# Fitting a minibinder to a bacterial PIN domain

The surface covered by this binder lay mostly along the helices of a bacterial PIN domain-containing protein. It included a patch of nonpolar side chains, with charged residues around the rim and in neighboring loops.

Target sequence: MTLFVDTNVLLDVLAKREPFYSAAAQVWSLAERGEVKACVSAISFNNLYYIIRKAESKDKAREALRLVRDVFEPIAPDARITNQSIDSPLDDFEDAVQFHSAVRAKARYLISRDPGDFPQTGPPVLTPEEFLATWSSSESGRAK

The 71-residue starting binder: MTEIERVRAMMRDAFIDFFHNAMAAEGENEPSGEPVDVSEDERRAYQAAASVAFDEFKRYRAELRRLERQQ

Predicted structure:
Amino acid sequence: MTLFVDTNVLLDVLAKREPFYSAAAQVWSLAERGEVKACVSAISFNNLYYIIRKAESKDKAREALRLVRDVFEPIAPDARITNQSIDSPLDDFEDAVQFHSAVRAKARYLISRDPGDFPQTGPPVLTPEEFLATWSSSESGRAK
Amino acid sequence: MTEIERVRAMMRDAFIDFFHNAMAAEGENEPSGEPVDVSEDERRAYQAAASVAFDEFKRYRAELRRLERQQ
């Protein structure tokens, strides 16, 4: 199962942002154990690189990105995703890029704090808590 | 929990501590996502904590690699 994870959910884990951290960290753990394939926008990596580089060093920033890449596959927008995002009715351009990237990745779910910020024309959008409820039910059914 | 799973969890936790402090140094920790001002003294304190956490991360990473070589 492939998930596309909103940058804000990734940051909820990395910055320990309450009350969002606990559910987001469980999604991270599933991806880390290989129980799901998790994708993020490649733009998230640029943002993290510059934050860490400014606070620390180039070398620490690269090490940090390697660890995040080991859990999350970066999805880079191409010209088609870029053009779709420019023409999108969504108010937030980065949300449009993430939405069209999730479609490209054939994600089963887009995981976001704010499912209402995304169109209903692509993968279902769930909060981390909603996804975990669905995941727990599926695990119980498979065990039988 | 296996020893490998335990050490991997400890490595991840040290890594999150590193990121948390590095982002805090830049005022990036607010749930809203809006940056906040951070004094130079606070920034330095966060950077020092990030450095300690990164050293912990490297220690657990080395331990994990050692355990994986023993498999």

The binder laid its first helix across the patch, with a loop and a second helix reaching the edges. All structures and effects here were computed by a prediction model, not measured. Each mutant carried one edit to the parent sequence, meaning the best design up to that point, and only improvements were carried forward.

## The rim and the binder's loop

With A50I, binding to the target was predicted to be poorer. The alanine in the binder's second helix had only grazed target E56. Isoleucine pressed against that glutamate while binder F18 lost contact with it, so the extra bulk may have displaced a useful neighbor.

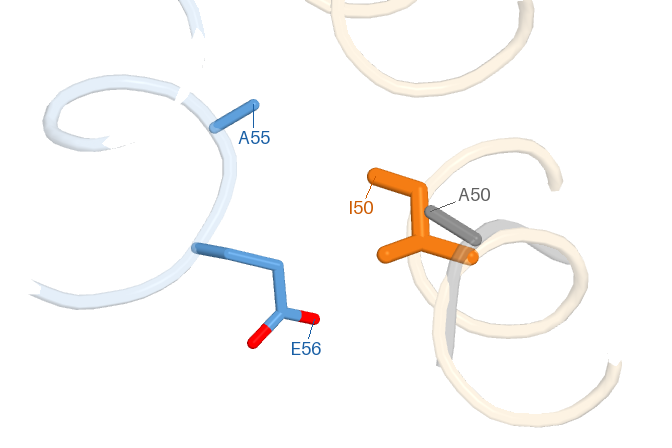
A50I near target A55 and E56, with the old side chain in gray, the new one in orange and target residues in blue. The close-ups each come from a single predicted structure, whose polar contacts are dashed; the discussion ignores those that don't recur across predictions.

P31R, in the binder's loop, sent predicted binding down relative to the parent sequence. Proline had made a backbone hydrogen bond to target R113. Arginine instead bonded to the backbone of target E18, but brought its positive charge close to target R17 and R113. Repulsion was a plausible cost, as was the loss of binder H20's backbone bond to target L14.

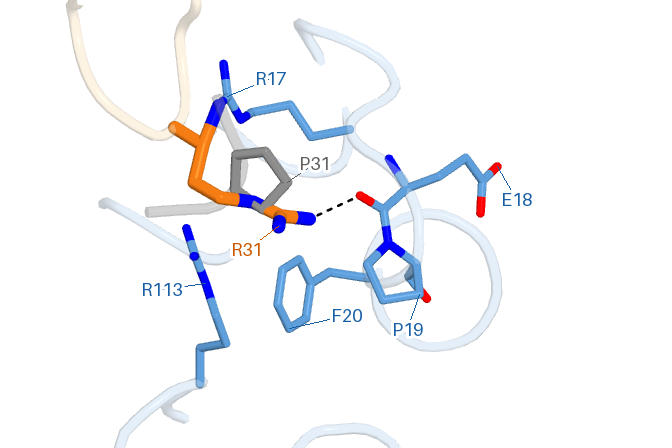
P31R among target R17, E18, F20 and R113.

The E28P mutant was predicted to lose affinity. The loop glutamate had rested against target I51 and hydrogen-bonded through its backbone to target R17. The model could not place the mutant reliably, leaving no new contacts to read. Proline restricts the backbone and lacks an amide hydrogen, either of which might have disturbed the loop.

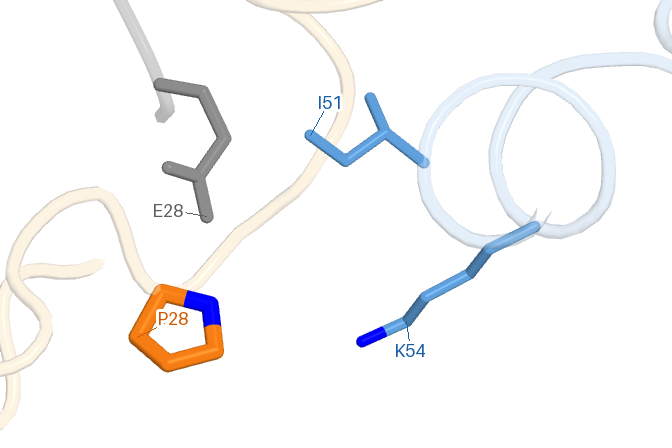
E28P laid onto the earlier design's pose, beside target I51 and K54.

## Along the first helix

A22E was likely to make binding poorer. The binder's alanine had sat just within reach of target I51, I52, A55 and E56, and the mutant's placement was uncertain. A larger, negative side chain probably suited neither the tight, largely nonpolar space nor the nearby glutamate.

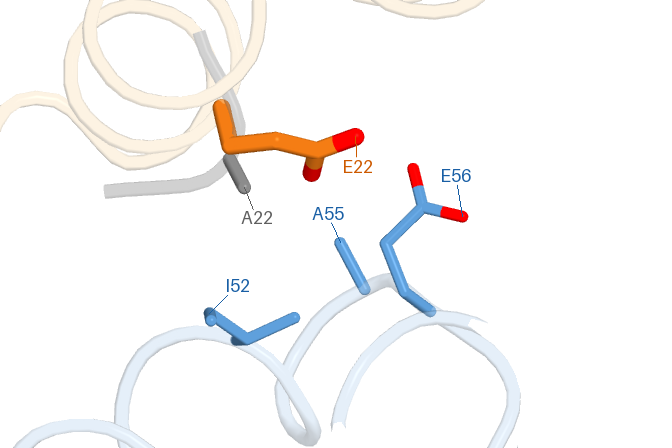
A22E near target I52, A55 and E56.

For E26Y, predicted binding was about level with the parent sequence. The binder's glutamate had touched target I51, K54 and A55 and formed a salt bridge with the lysine. Tyrosine kept only the A55 contact. Either the bridge contributed little, or small shifts elsewhere made up for it.

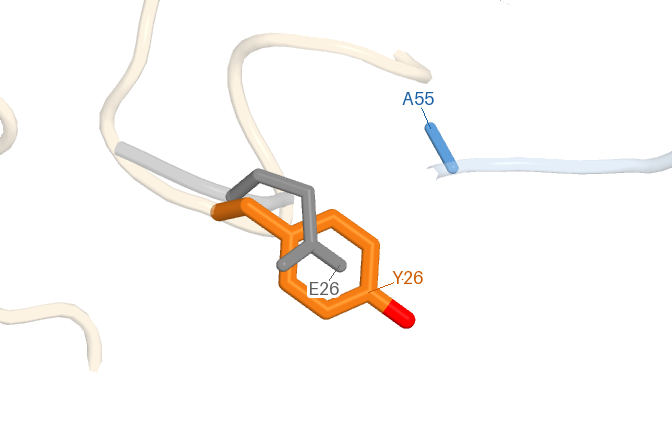
E26Y beside target A55, with the old binder laid onto the new pose.

The F19E mutant was expected to lose a great deal of affinity. The binder's phenylalanine had filled a hydrophobic pocket lined by target L14, L48, I52, A64 and V68. No trustworthy pose emerged with glutamate, consistent with the high cost of burying a charge without a partner.

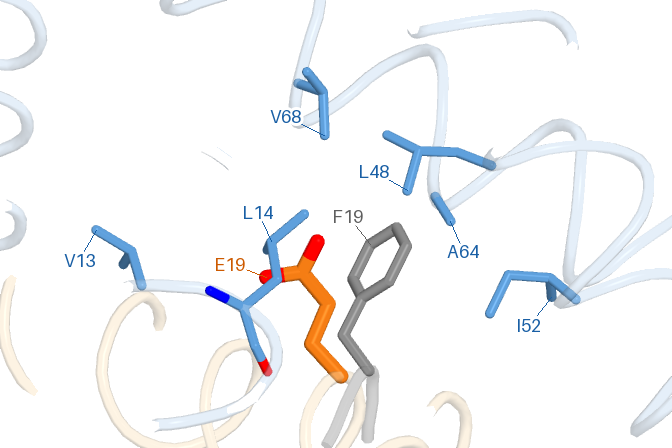
F19E laid onto the earlier design's pose, among target L14, L48, I52, A64 and V68.

With F15V, binding was predicted to be far better. The binder's phenylalanine had touched target W28, A64, L67 and V68, whereas valine reached only A64 and L67. Its neighbors gained, however: binder M11 met target L67, binder R12 met target W28, and binder F18 met target A64. The smaller side chain may have let the helix settle more comfortably. This mutant became the parent sequence.

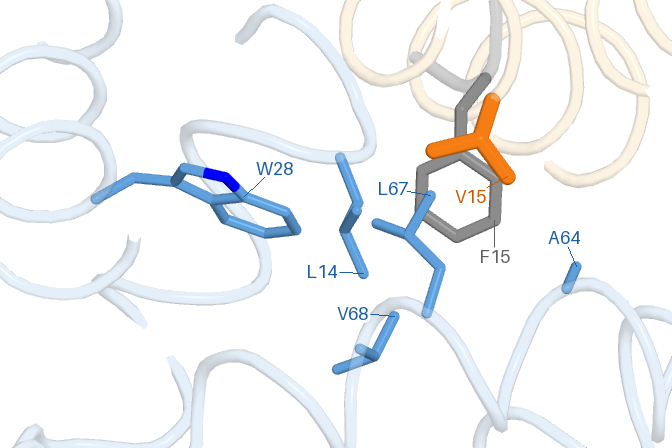
F15V facing target W28, A64, L67 and V68.

I16L brought predicted binding down. The binder's isoleucine had lain against target V13 and K16. Leucine kept V13 but traded K16 for L14 and W28, and binder V15 lost target A64. The two side chains are equal in size, so the position of the branch probably mattered.

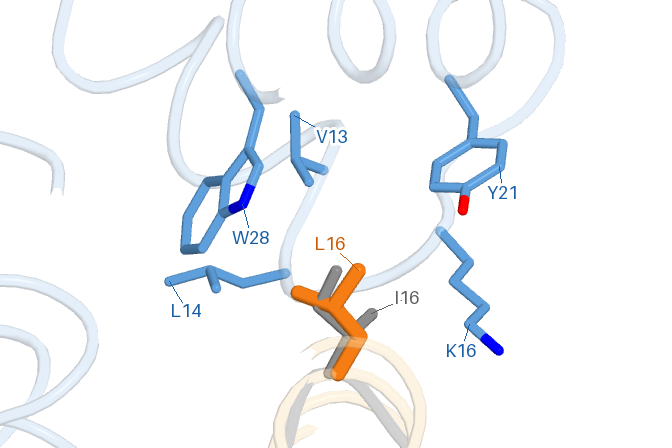
I16L near target V13, L14, K16 and W28.

The M23F mutant was predicted to bind less tightly. The binder's methionine had touched target L14, A15 and L48. The ring gave up L14 and added L11, I51 and I52, while binder E26 lost target I51. Broader contact did not help, perhaps because a rigid ring fitted less easily than a flexible chain.

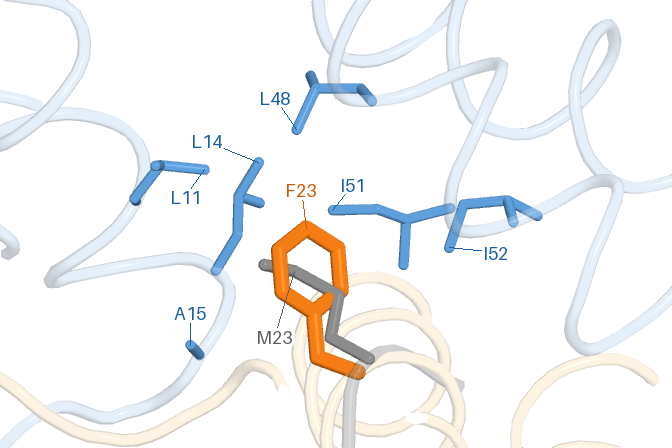
M23F among target L11, L14, A15, L48, I51 and I52.

A22I was likely to weaken binding. Where the binder's alanine had brushed target I52, A55 and E56, isoleucine made full contact with them and with I51. Meanwhile, binder E28 lost target I51, and binder Q47 lost its hydrogen bond to the backbone of target A55. Taken with A22E, this suggested little spare room, whatever the charge.

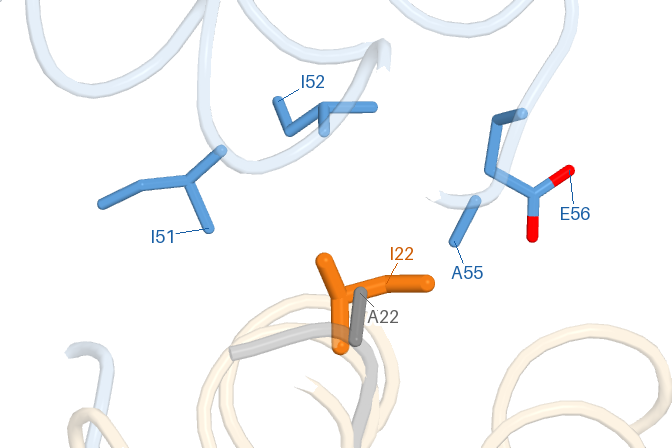
A22I against target I51, I52, A55 and E56.

## The loop beside target I51

E28L moved predicted binding up relative to the parent sequence. Like the glutamate before it, the binder's leucine touched target I51 and made a backbone hydrogen bond to target R17, so the contacts alone did not explain the gain. A nonpolar side chain may simply have been a better neighbor for isoleucine, provided the backbone kept its shape. E28L joined F15V in the parent sequence.

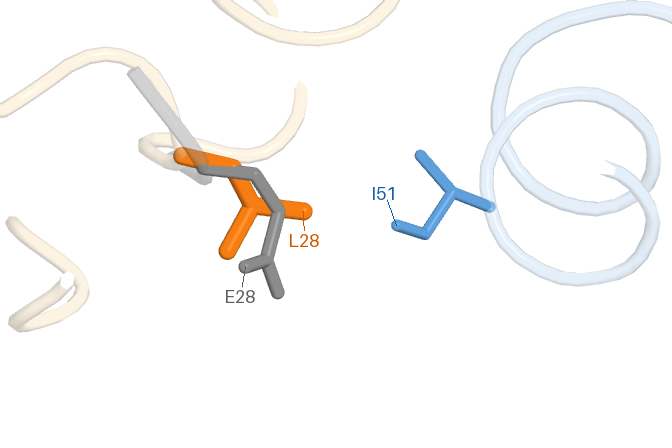
E28L beside target I51.

## The nonpolar patch and its borders

The V15F mutant, which restored the binder's original residue, was predicted to lose much of its affinity. Phenylalanine added target V68 to valine's contacts with A64 and L67, but binder F19 lost V68 and binder F18 lost A64. Here too, a large ring at position 15 appeared to crowd its neighbors.

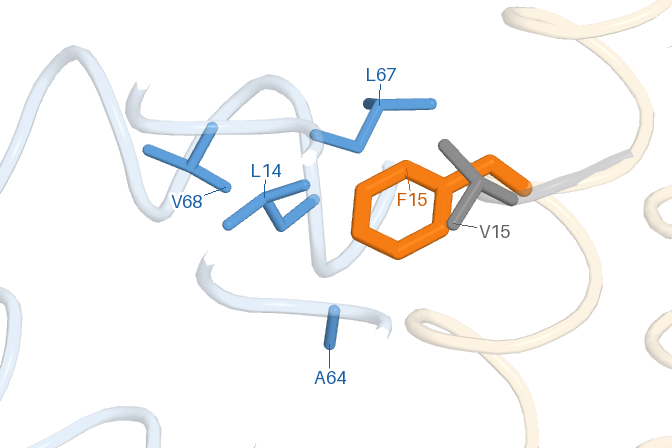
V15F near target L14, A64, L67 and V68.

When I16L was made with binder L28 in place, binding was predicted to be far poorer. Isoleucine had touched target V13, L14 and K16, while leucine touched V13 and W28. As before, the K16 contact disappeared and binder V15 lost target A64, strengthening the case that shape mattered here.

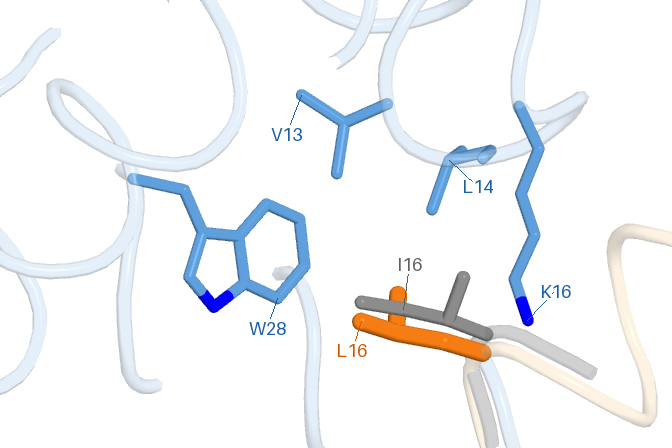
I16L among target V13, L14, K16 and W28.

F18H took predicted binding far below the parent sequence. The binder's phenylalanine had spanned target I52, E56, K60 and A64. Histidine kept I52 and E56, even hydrogen-bonding to the glutamate, but lost K60 and A64. The new bond apparently could not replace the coverage of a larger, nonpolar ring.

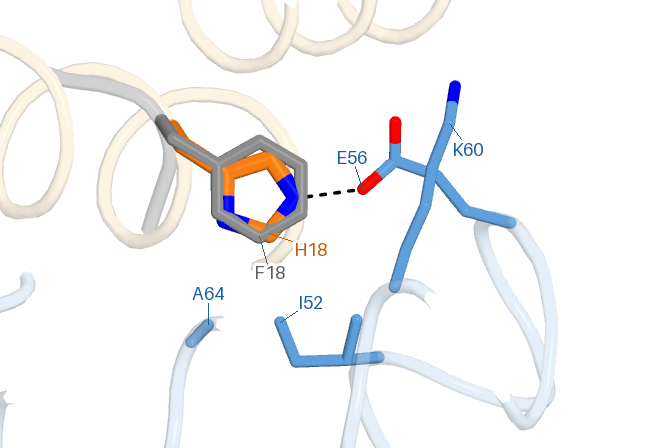
F18H near target I52, E56, K60 and A64.

The E26R mutant was expected to keep roughly the affinity of the parent sequence. The binder's arginine still touched target K54 and A55, but the salt bridge to K54 gave way to neighboring positive charges. Together with E26Y, this suggested that the bridge mattered little, perhaps because water screened the charges.

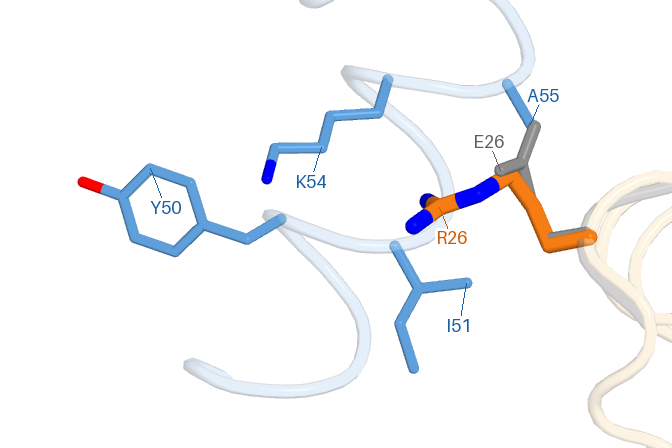
E26R beside target I51, K54 and A55.

With F19L, binding was likely to be far poorer. The binder's leucine preserved phenylalanine's contacts with target L14, I52 and A64 but fell short of V68. Being hydrophobic was apparently not enough, and the pocket seemed to need the ring's reach.

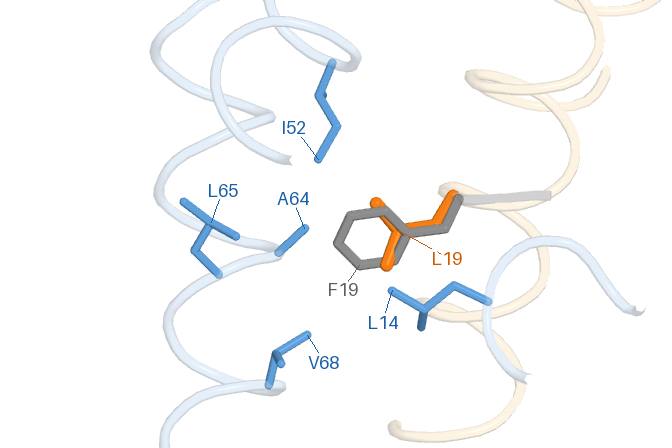
F19L among target L14, I52, A64 and V68.

F19V also lowered predicted binding sharply. The binder's valine touched only target L14 and I52, giving up both A64 and V68, and binder F57 lost target L67. The same swap that had helped at position 15 probably left this pocket underfilled.

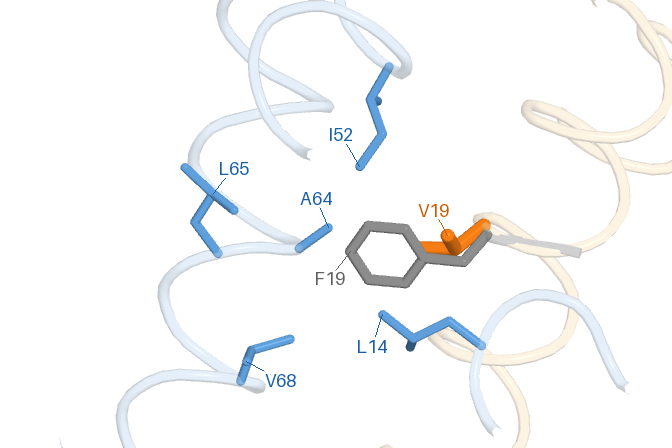
F19V among target L14, I52, A64 and V68.

## The second helix and the loop's far end

The F54W mutant was predicted to lose affinity. Tryptophan lay against target K60 and E63, just as the binder's phenylalanine had. On the first helix, though, binder M11 lost target L67 and binder V15 lost target A64. The larger ring may have nudged that helix away without gaining a new partner.

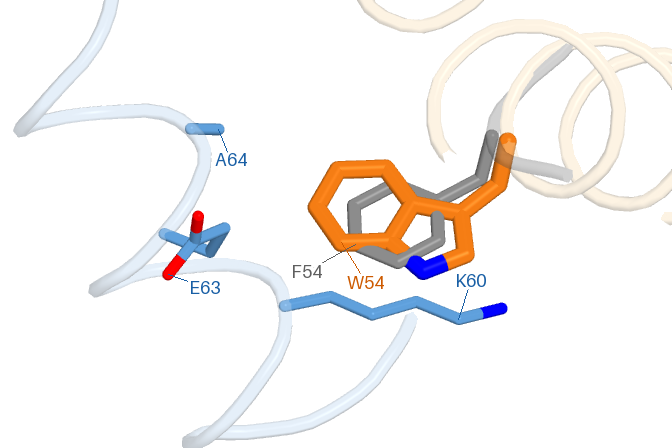
F54W near target K60, E63 and A64.

With P31D, binding was predicted to be poorer. The binder's proline had touched target F20 and made a backbone hydrogen bond to target R113. Aspartate replaced these with a contact to target R17 and a salt bridge to R113. Since both charges had fared worse here, proline's rigidity and fit probably counted for more than charge matching.

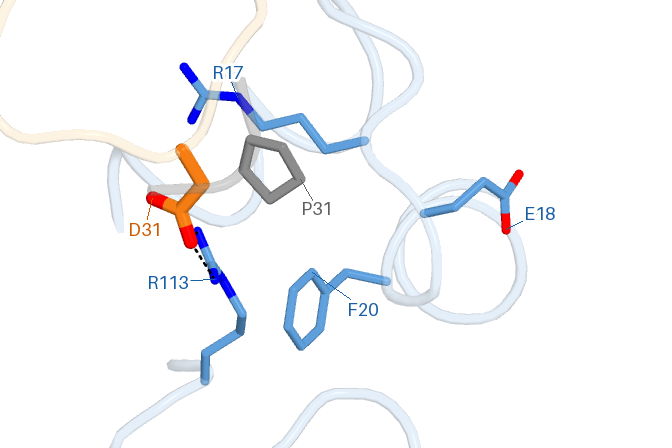
P31D among target R17, E18, F20 and R113.

## What the target favored

The best design overall carried F15V and E28L. It had a confidently modelled interface and was predicted to bind far better than the starting binder.

Final binder sequence: MTEIERVRAMMRDAVIDFFHNAMAAEGLNEPSGEPVDVSEDERRAYQAAASVAFDEFKRYRAELRRLERQQ

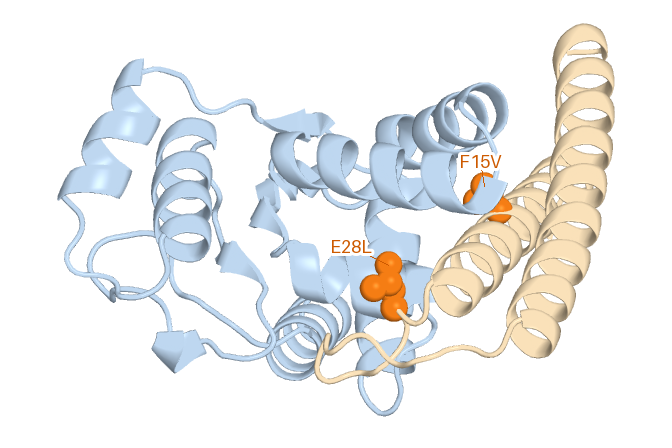
The whole final complex, with the target in pale blue, the binder in pale orange and the side chains that differ from the start as orange spheres.

The predictions favored an interface carried by well-fitted nonpolar side chains on the binder's first helix. Binder position 19 needed phenylalanine to reach across target L14, I52, A64 and V68, and position 18 did best with the same ring across target I52, E56, K60 and A64. Beside them, the binder did better with a small valine at 15, isoleucine at 16, alanine at 22 and flexible methionine at 23.

In the binder's loop, the predictions preferred leucine at 28 against target I51 and proline at 31 beside target F20 and R113, while position 26 tolerated either charge or an aromatic ring. They argued against extra bulk at binder positions 15, 22, 23, 50 and 54, smaller or polar replacements for the rings at 18 and 19, proline at 28, and a charge at 31. Added contacts were a poor guide on this surface, where a larger side chain often came at the expense of its neighbors.